Interviewer: The target is an archaeal pentapeptide repeat-containing protein, or possibly one domain of it: MVLSGSATDEEETPLDYSYQNKKGVLLRRGNHPRSNFKRAILDDADLTEGNFVESNFNRASMVGIDLMKSAFDGSDFRGADLRKARLNLSNFNNCQFKGADIRGIRGRYAIWQGSDWWNAKLDDDLAKALAKKWPRPKDD

The starting binder is a nanobody, numbered sequentially along its chain: EVQLQASGGGLVQAGGSLRLSCAASRSLSDFRLVGWYRQAPGKQRELVASISIGGFTYYPDSVKGRFAISRDNAENTVYLQMNSLKPEDTAVYYCNTIDFEAEEFWGQGTQVTVSS

Computed backbone of the complex, before any changes:
Amino acid sequence: MVLSGSATDEEETPLDYSYQNKKGVLLRRGNHPRSNFKRAILDDADLTEGNFVESNFNRASMVGIDLMKSAFDGSDFRGADLRKARLNLSNFNNCQFKGADIRGIRGRYAIWQGSDWWNAKLDDDLAKALAKKWPRPKDD
Amino acid sequence: EVQLQASGGGLVQAGGSLRLSCAASRSLSDFRLVGWYRQAPGKQRELVASISIGGFTYYPDSVKGRFAISRDNAENTVYLQMNSLKPEDTAVYYCNTIDFEAEEFWGQGTQVTVSS
Repeated sequence: MVLSGSATDEEETPLDYSYQNKKGVLLRRGNHPRSNFKRAILDDADLTEGNFVESNFNRASMVGIDLMKSAFDGSDFRGADLRKARLNLSNFNNCQFKGADIRGIRGRYAIWQGSDWWNAKLDDDLAKALAKKWPRPKDD
Repeated sequence: EVQLQASGGGLVQAGGSLRLSCAASRSLSDFRLVGWYRQAPGKQRELVASISIGGFTYYPDSVKGRFAISRDNAENTVYLQMNSLKPEDTAVYYCNTIDFEAEEFWGQGTQVTVSS
């Protein structure tokens, strides 16, 4: 039996909130891959348990945002303000973090494979933990 | 301890298809992310597909539209369907799982060779 129209394919709803004030927006369990949040205000928003792969958060304000248990693989966080965000159990594979501010995050069990977390502004304790588990690659 | 057995590699002509399988020794529900990586000679290992426990998939641009990851929870097996293969896809392919404590587990690689 072939299951046509898997929920992810038929329910994908890319969003464009670029440059918009969406503070506190509720996107829990949303299926929003390839969304544009460039320079959006997403402070205190709820993006938990959702799909945001390949999304643009360039220079977004994300202070206190809740990203727990969500997928962000391939996303752009360059210049984003993520201070005090909750990142627990979220996937940040192949993300860009140059210029991002991740001080004060809660990130237990986040996945950082292929992400340049060392280019972000971050607490010393966090940097030590990430360097141990997700080391900066040694290019050949 | 988690054991991952990857299989299904081989030699295929350009434009052809292969399906890789990765059998896990534990329930796939123990893992929040399952993925396939590849490594060609002289290159870094790179992610080519992943699927989260919630079913959200990710593919880098180099394979998007040609590769599809899926899983069969009843068989504890993850699949990578590779279509429209190109010589550039020649590599050793590895399956990887990550549990809820962010512990990674890697399978043995399977060679895929795409002839022109």

What is the site like?

Designer: It is mostly loops, with an acidic patch around the target's E54 and D73, hydrophobic side chains at L89, I111 and W134, and K133 on a helix. All the structures and binding effects here are computed, and however plausible, none is measured.

Interviewer: Would you expect R32F, in CDR1, to destabilise the complex?

Designer: Yes, it is predicted to be greatly destabilised, so the starting design remains the incumbent, our best so far. R32 lies against the target's L89 and I111 and hydrogen-bonds to the Y109 backbone. Phenylalanine cannot make that bond, which may be why the variant has no reliable placement.

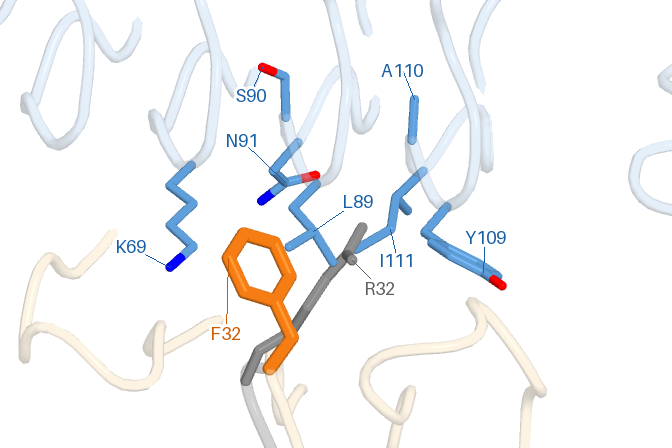
R32F near the target's L89, Y109 and I111, with the old side chain gray, the new one orange and target residues blue. These views use one predicted model apiece and draw its polar contacts as dashes; some don't hold up in repeat predictions, and the text doesn't count them.

Interviewer: Does G54L, in CDR2, give better affinity than the incumbent has?

Designer: Yes, better predicted affinity, and the mutation is kept. Glycine makes no consistent contact, while leucine brushes the target's E49 and K69. Such light contact explains little, though leucine may also restrain the loop.

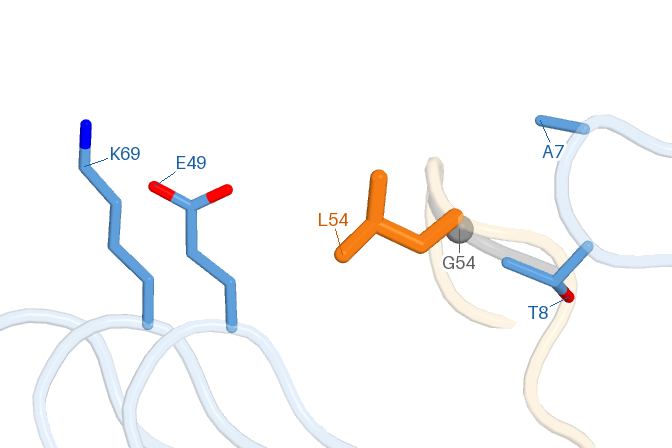
G54L beside the target's E49 and K69.

Interviewer: Is the CDR1 variant L33S better, worse or the same for binding?

Designer: Much worse in the prediction, so leucine stays. L33 grazes the target's N91, N93 and I111, and serine still grazes N91 and I111. That difference hardly accounts for the drop; perhaps serine is too short to fill the space.

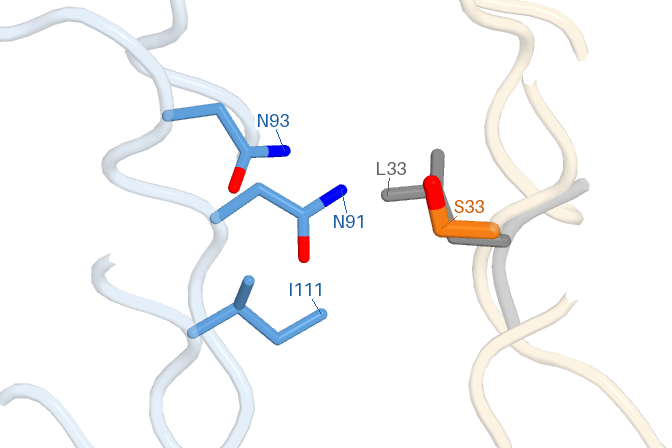
L33S with the target's N91, N93 and I111.

Interviewer: Would you expect F56L, Y58W and Y59L, all in CDR2, to help the binder engage?

Designer: No, they should hinder engagement severely, and are discarded. F56 covers the target's G50, N51 and A71, whereas leucine keeps only N51. W58 trades tyrosine's hydrogen bond to the target's N94 for bonds to E54 and the D73 backbone. Binder position 59 stays peripheral. The lost ring at 56 is a suspect, but the effects cannot be separated.

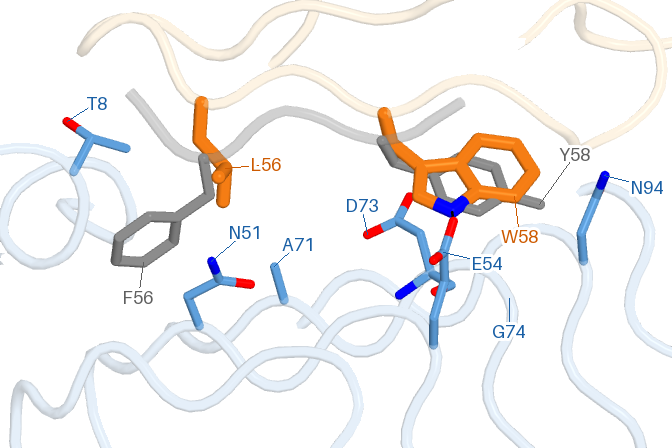
Y58W and F56L among the target's N51, E54, A71, D73 and N94.

Interviewer: Classify the effect of R32N, F56Y and T57K on binding: increased, decreased or unchanged.

Designer: Increased, as modelled, making this design the incumbent. N32 gives up arginine's contacts but hydrogen-bonds to the target's L89 backbone. Y56 preserves the ring contacts and adds a bond to the target's E49 backbone, while K57, like threonine, only skims the target's V53. The binder's L33 settles against N91 and I111 and its S50 bonds to D73, although its Y58 and A102 lose bonds to N94 and K133. The new backbone bonds may help, but no single mutation can take the credit.

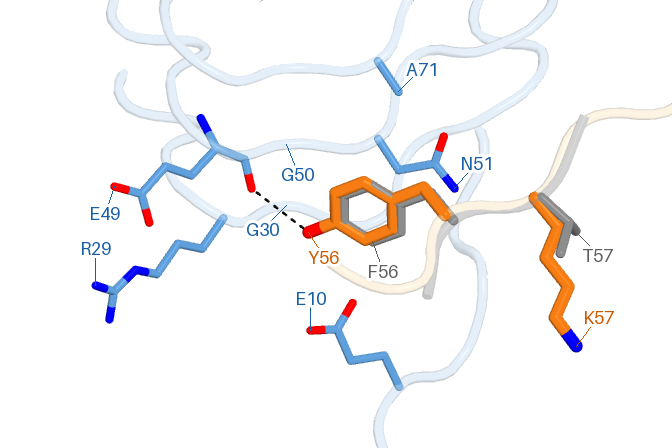
F56Y and T57K near the target's E49, G50, N51 and A71.

Interviewer: Choose one label for L33N with I53L: beneficial, detrimental or neutral.

Designer: Beneficial by prediction, and both are carried forward. N33 replaces leucine's packing with a hydrogen bond to the target's N91. The binder's N32 now bonds to N91 too, while its S50 lets go of D73. Neither residue at CDR2 position 53 makes lasting contact. Asparagine is longer than serine and its amide can pair with another amide, which may suit this spot, though I53L could contribute indirectly.

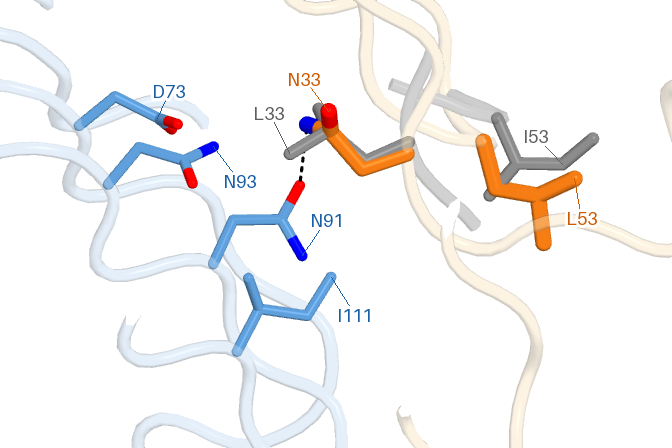
L33N and I53L, with the target's D73, N91, N93 and I111.

Interviewer: Would you expect L54E, Y58R and Y59W to destabilise the complex?

Designer: Yes, severely in the model, so the incumbent stands. Its L54 now rests against the target's E49, and its Y58 against the target's E54, D73 and G74. The variant cannot be placed with confidence. Putting an acid beside E49 and removing the tyrosine ring are both plausible causes.

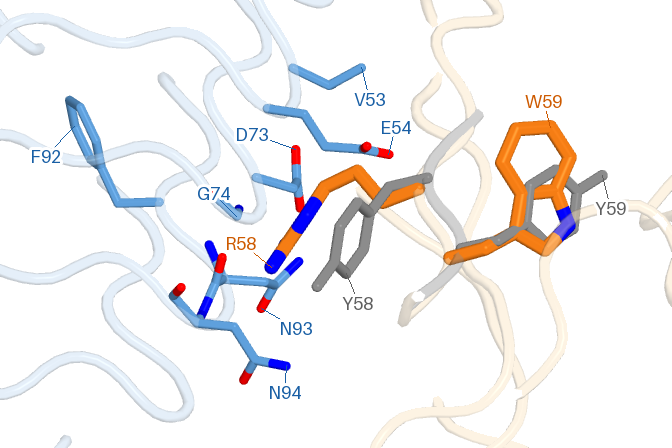
Y58R and Y59W laid onto the earlier design's pose, near the target's E54, D73 and G74.

Interviewer: Do N32I, S50N and S52D give better affinity than the incumbent has?

Designer: No, far poorer predicted affinity, and they are dropped. I32 touches the target's L89 and I111 but cannot make asparagine's hydrogen bonds. In CDR2, N50 and D52 make only glancing contacts, like the serines before them. The binder's Y56 and E104 also lose their bonds to the target's E49 backbone and Q113, suggesting a wider disturbance.

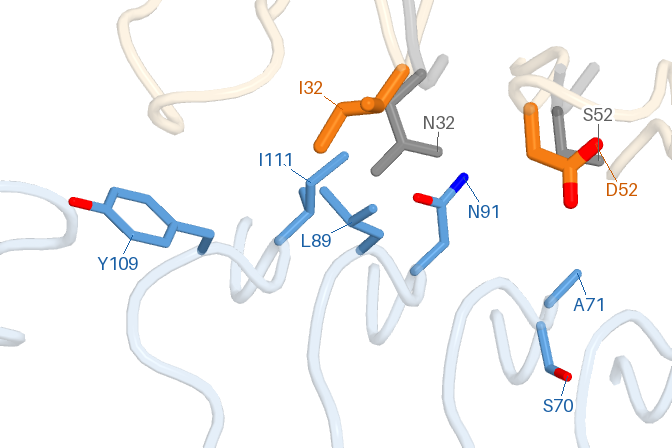
N32I and S52D with the target's A71, L89, N91 and I111.

Interviewer: Is I98M, in CDR3, better, worse or the same?

Designer: Far worse, as computed, so isoleucine stays. Both residues contact the target's I111 and W134, but with methionine the binder's N32 loses its bond to N91 and its E104 the bond to Q113. The stiffer, branched isoleucine may hold the surrounding interface in register.

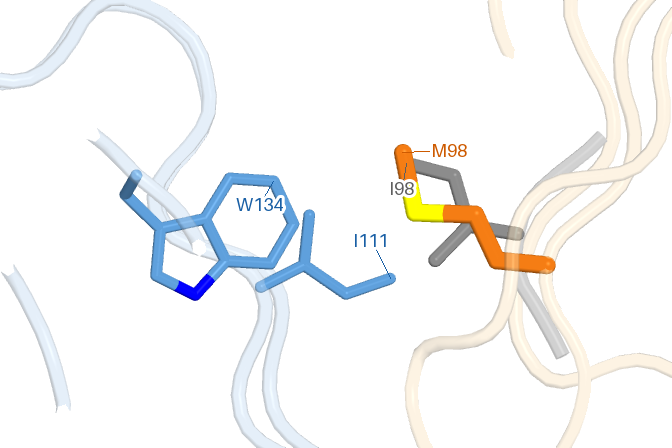
I98M against the target's I111 and W134.

Interviewer: Would you expect S52N to help engagement?

Designer: No, it should hinder engagement, and is not kept. Serine just reaches the target's N91; asparagine also brushes K69, S70 and A71. The binder's S50 regains its bond to D73, but its N32, Y56 and E104 lose theirs to N91, E49 and Q113. The extra bulk may nudge the binder out of position.

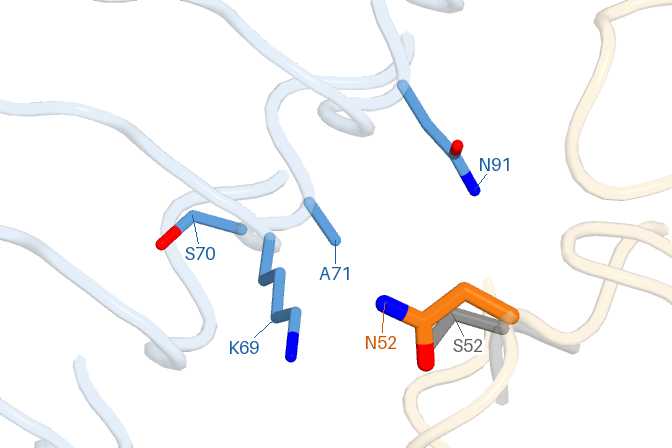
S52N beside the target's K69, S70, A71 and N91.

Interviewer: How would you classify the effect of Y58N, E101M and A102Q on binding?

Designer: Sharply decreased in the prediction, leaving the incumbent in place. Its CDR3 residues E101 and A102 lie against the target's Y109, and the E101 backbone bonds to the target's K133. These positions change along with the Y58 ring, and no dependable binding geometry emerges to show which matters most.

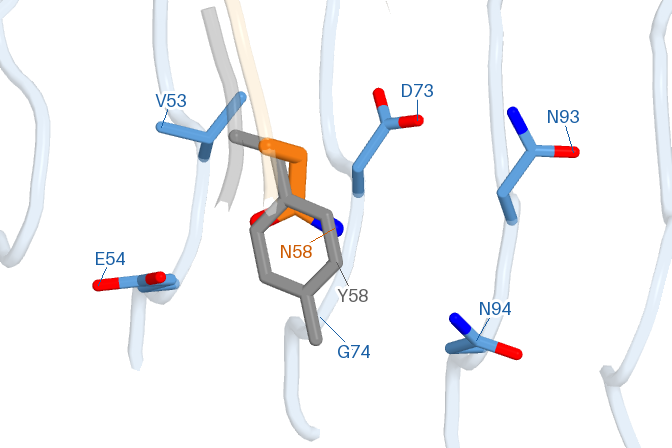
Y58N near the target's E54, D73, G74 and N94.

Interviewer: Which label fits S52Q with Y56Q: beneficial, detrimental or neutral?

Designer: Strongly detrimental, as modelled, so neither stays. Q52 reaches the target's N91 and bonds to the L89 backbone. Q56 bonds to the target's G50 backbone in place of E49 and still touches N51 and A71. Meanwhile the binder's N32 loses N91 and I111, and its E104 loses the Q113 bond. New hydrogen bonds apparently do not repay those losses.

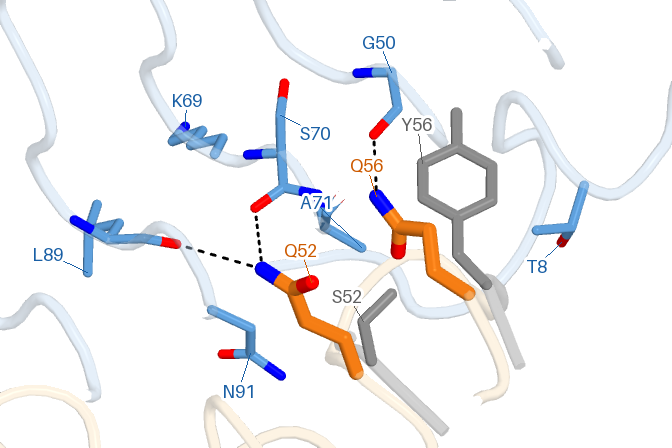
Y56Q and S52Q with the target's G50, A71, L89 and N91.

Interviewer: Would you expect N32Y and Y58F to destabilise the complex?

Designer: Yes, a large destabilisation is predicted, and both are set aside. Y32 swaps asparagine's bonds to the target's L89 and N91 for one to the Y109 backbone. F58 keeps tyrosine's contacts and adds the target's V53 and N94. The binder's E101 leaves Y109, while its A102 gains a backbone bond to K133. The contacts point more toward position 32, but the missing hydroxyl at 58 could matter too.

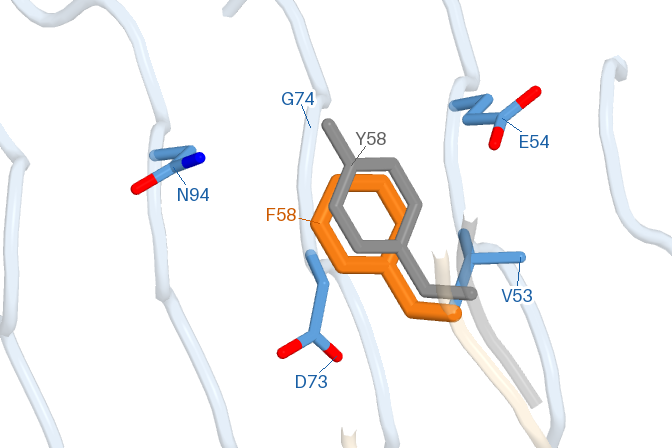
Y58F with the target's V53, E54, D73, G74 and N94.

Interviewer: Do Y58T and E101D improve affinity over the incumbent?

Designer: No, the expected affinity is much poorer, and the incumbent holds. Threonine lacks the ring that spans the target's E54, D73 and G74, and aspartate has less reach toward the target's Y109. Either could matter, but the modelled arrangement is too uncertain to say.

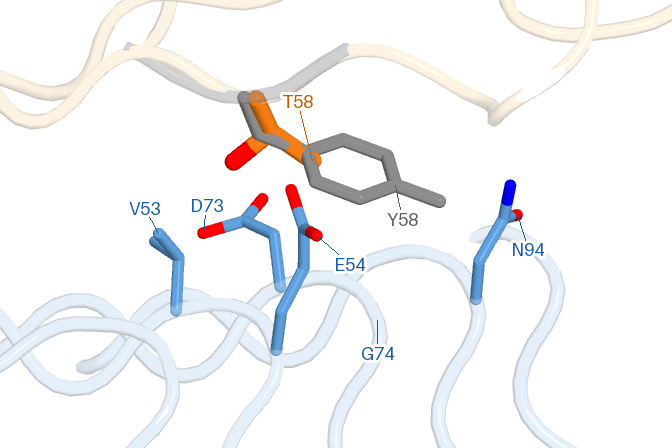
Y58T laid onto the earlier design's pose, near the target's E54, D73 and G74.

Interviewer: Is the design with G55S, Y56L and E103I better, worse or the same?

Designer: Much worse by prediction, so it is dropped, and its position on the target is unresolved. It enlarges a CDR2 glycine near the target's T8, removes the Y56 ring and hydroxyl, and takes away the acid that forms a salt bridge from CDR3 to the target's K133. Any of these could contribute.

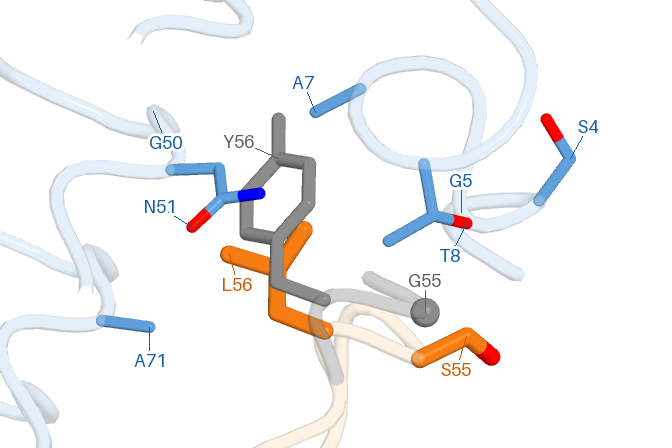
Y56L and G55S near the target's A7, T8, G50, N51 and A71.

Interviewer: Would you expect L54D and E104L to help engagement?

Designer: No, they should hinder it greatly, and neither is kept. D54 loses leucine's contact with the target's E49, possibly through charge repulsion. In CDR3, L104 still meets the target's W134 but cannot hydrogen-bond to Q113. The binder's Y56 also loses its E49 bond, though its S50 bonds to D73 again.

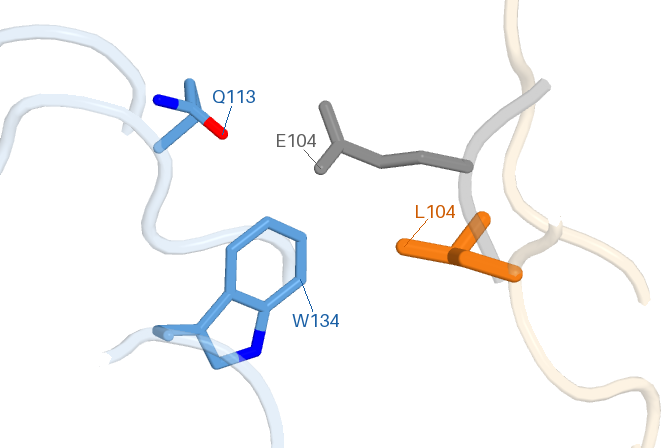
E104L beside the target's Q113 and W134.

Interviewer: Is binding increased, decreased or unchanged by N32Y with I98W?

Designer: Greatly decreased, as computed, so the incumbent remains. Y32 again bonds to the target's Y109 backbone instead of L89 and N91. W98 keeps the target's I111 and W134 and reaches K133, but the binder's E101 loses Y109 and K133, and its E104 loses Q113. The larger rings may crowd CDR3 aside.

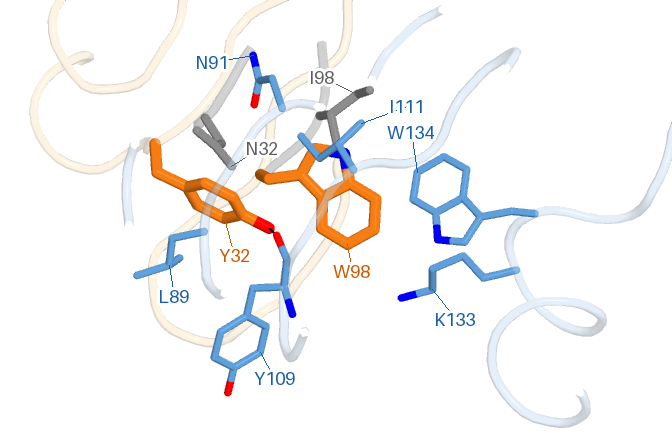
N32Y and I98W with the target's L89, Y109, I111, K133 and W134.

Interviewer: Which design comes out best overall?

Designer: The one carrying R32N, L33N, I53L, G54L, F56Y and T57K. It is predicted to bind far better than the start, with a confidently modelled interface: EVQLQASGGGLVQAGGSLRLSCAASRSLSDFNNVGWYRQAPGKQRELVASISLLGYKYYPDSVKGRFAISRDNAENTVYLQMNSLKPEDTAVYYCNTIDFEAEEFWGQGTQVTVSS

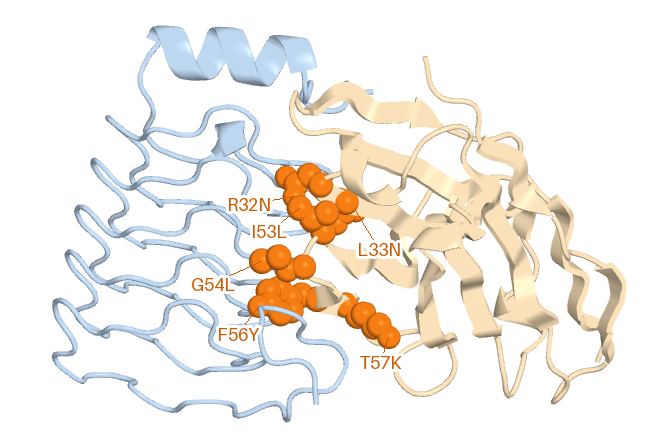
The whole final complex, with the target pale blue, the binder pale orange and the side chains that differ from the start as orange spheres.

Interviewer: What does this target want from a binder?

Designer: In CDR1, the predictions favor asparagines at 32 and 33, bonding to the target's N91 and, from 32, the L89 backbone. In CDR2 they favor leucine at 54 beside the target's E49, tyrosine at 56 bonding to that residue's backbone, and tyrosine at 58 across the target's E54, D73 and G74. In CDR3 they favor isoleucine at 98 against the target's I111 and W134, with glutamates at 101, 103 and 104 meeting its Y109, K133 and Q113.

On the binder, they argue against phenylalanine at 32, serine at 33, methionine at 98 and growing S52. Acids at 54, other hydrophobic residues at 32, and replacements for either tyrosine or those glutamates also look unfavorable, though that evidence comes only from combined mutations.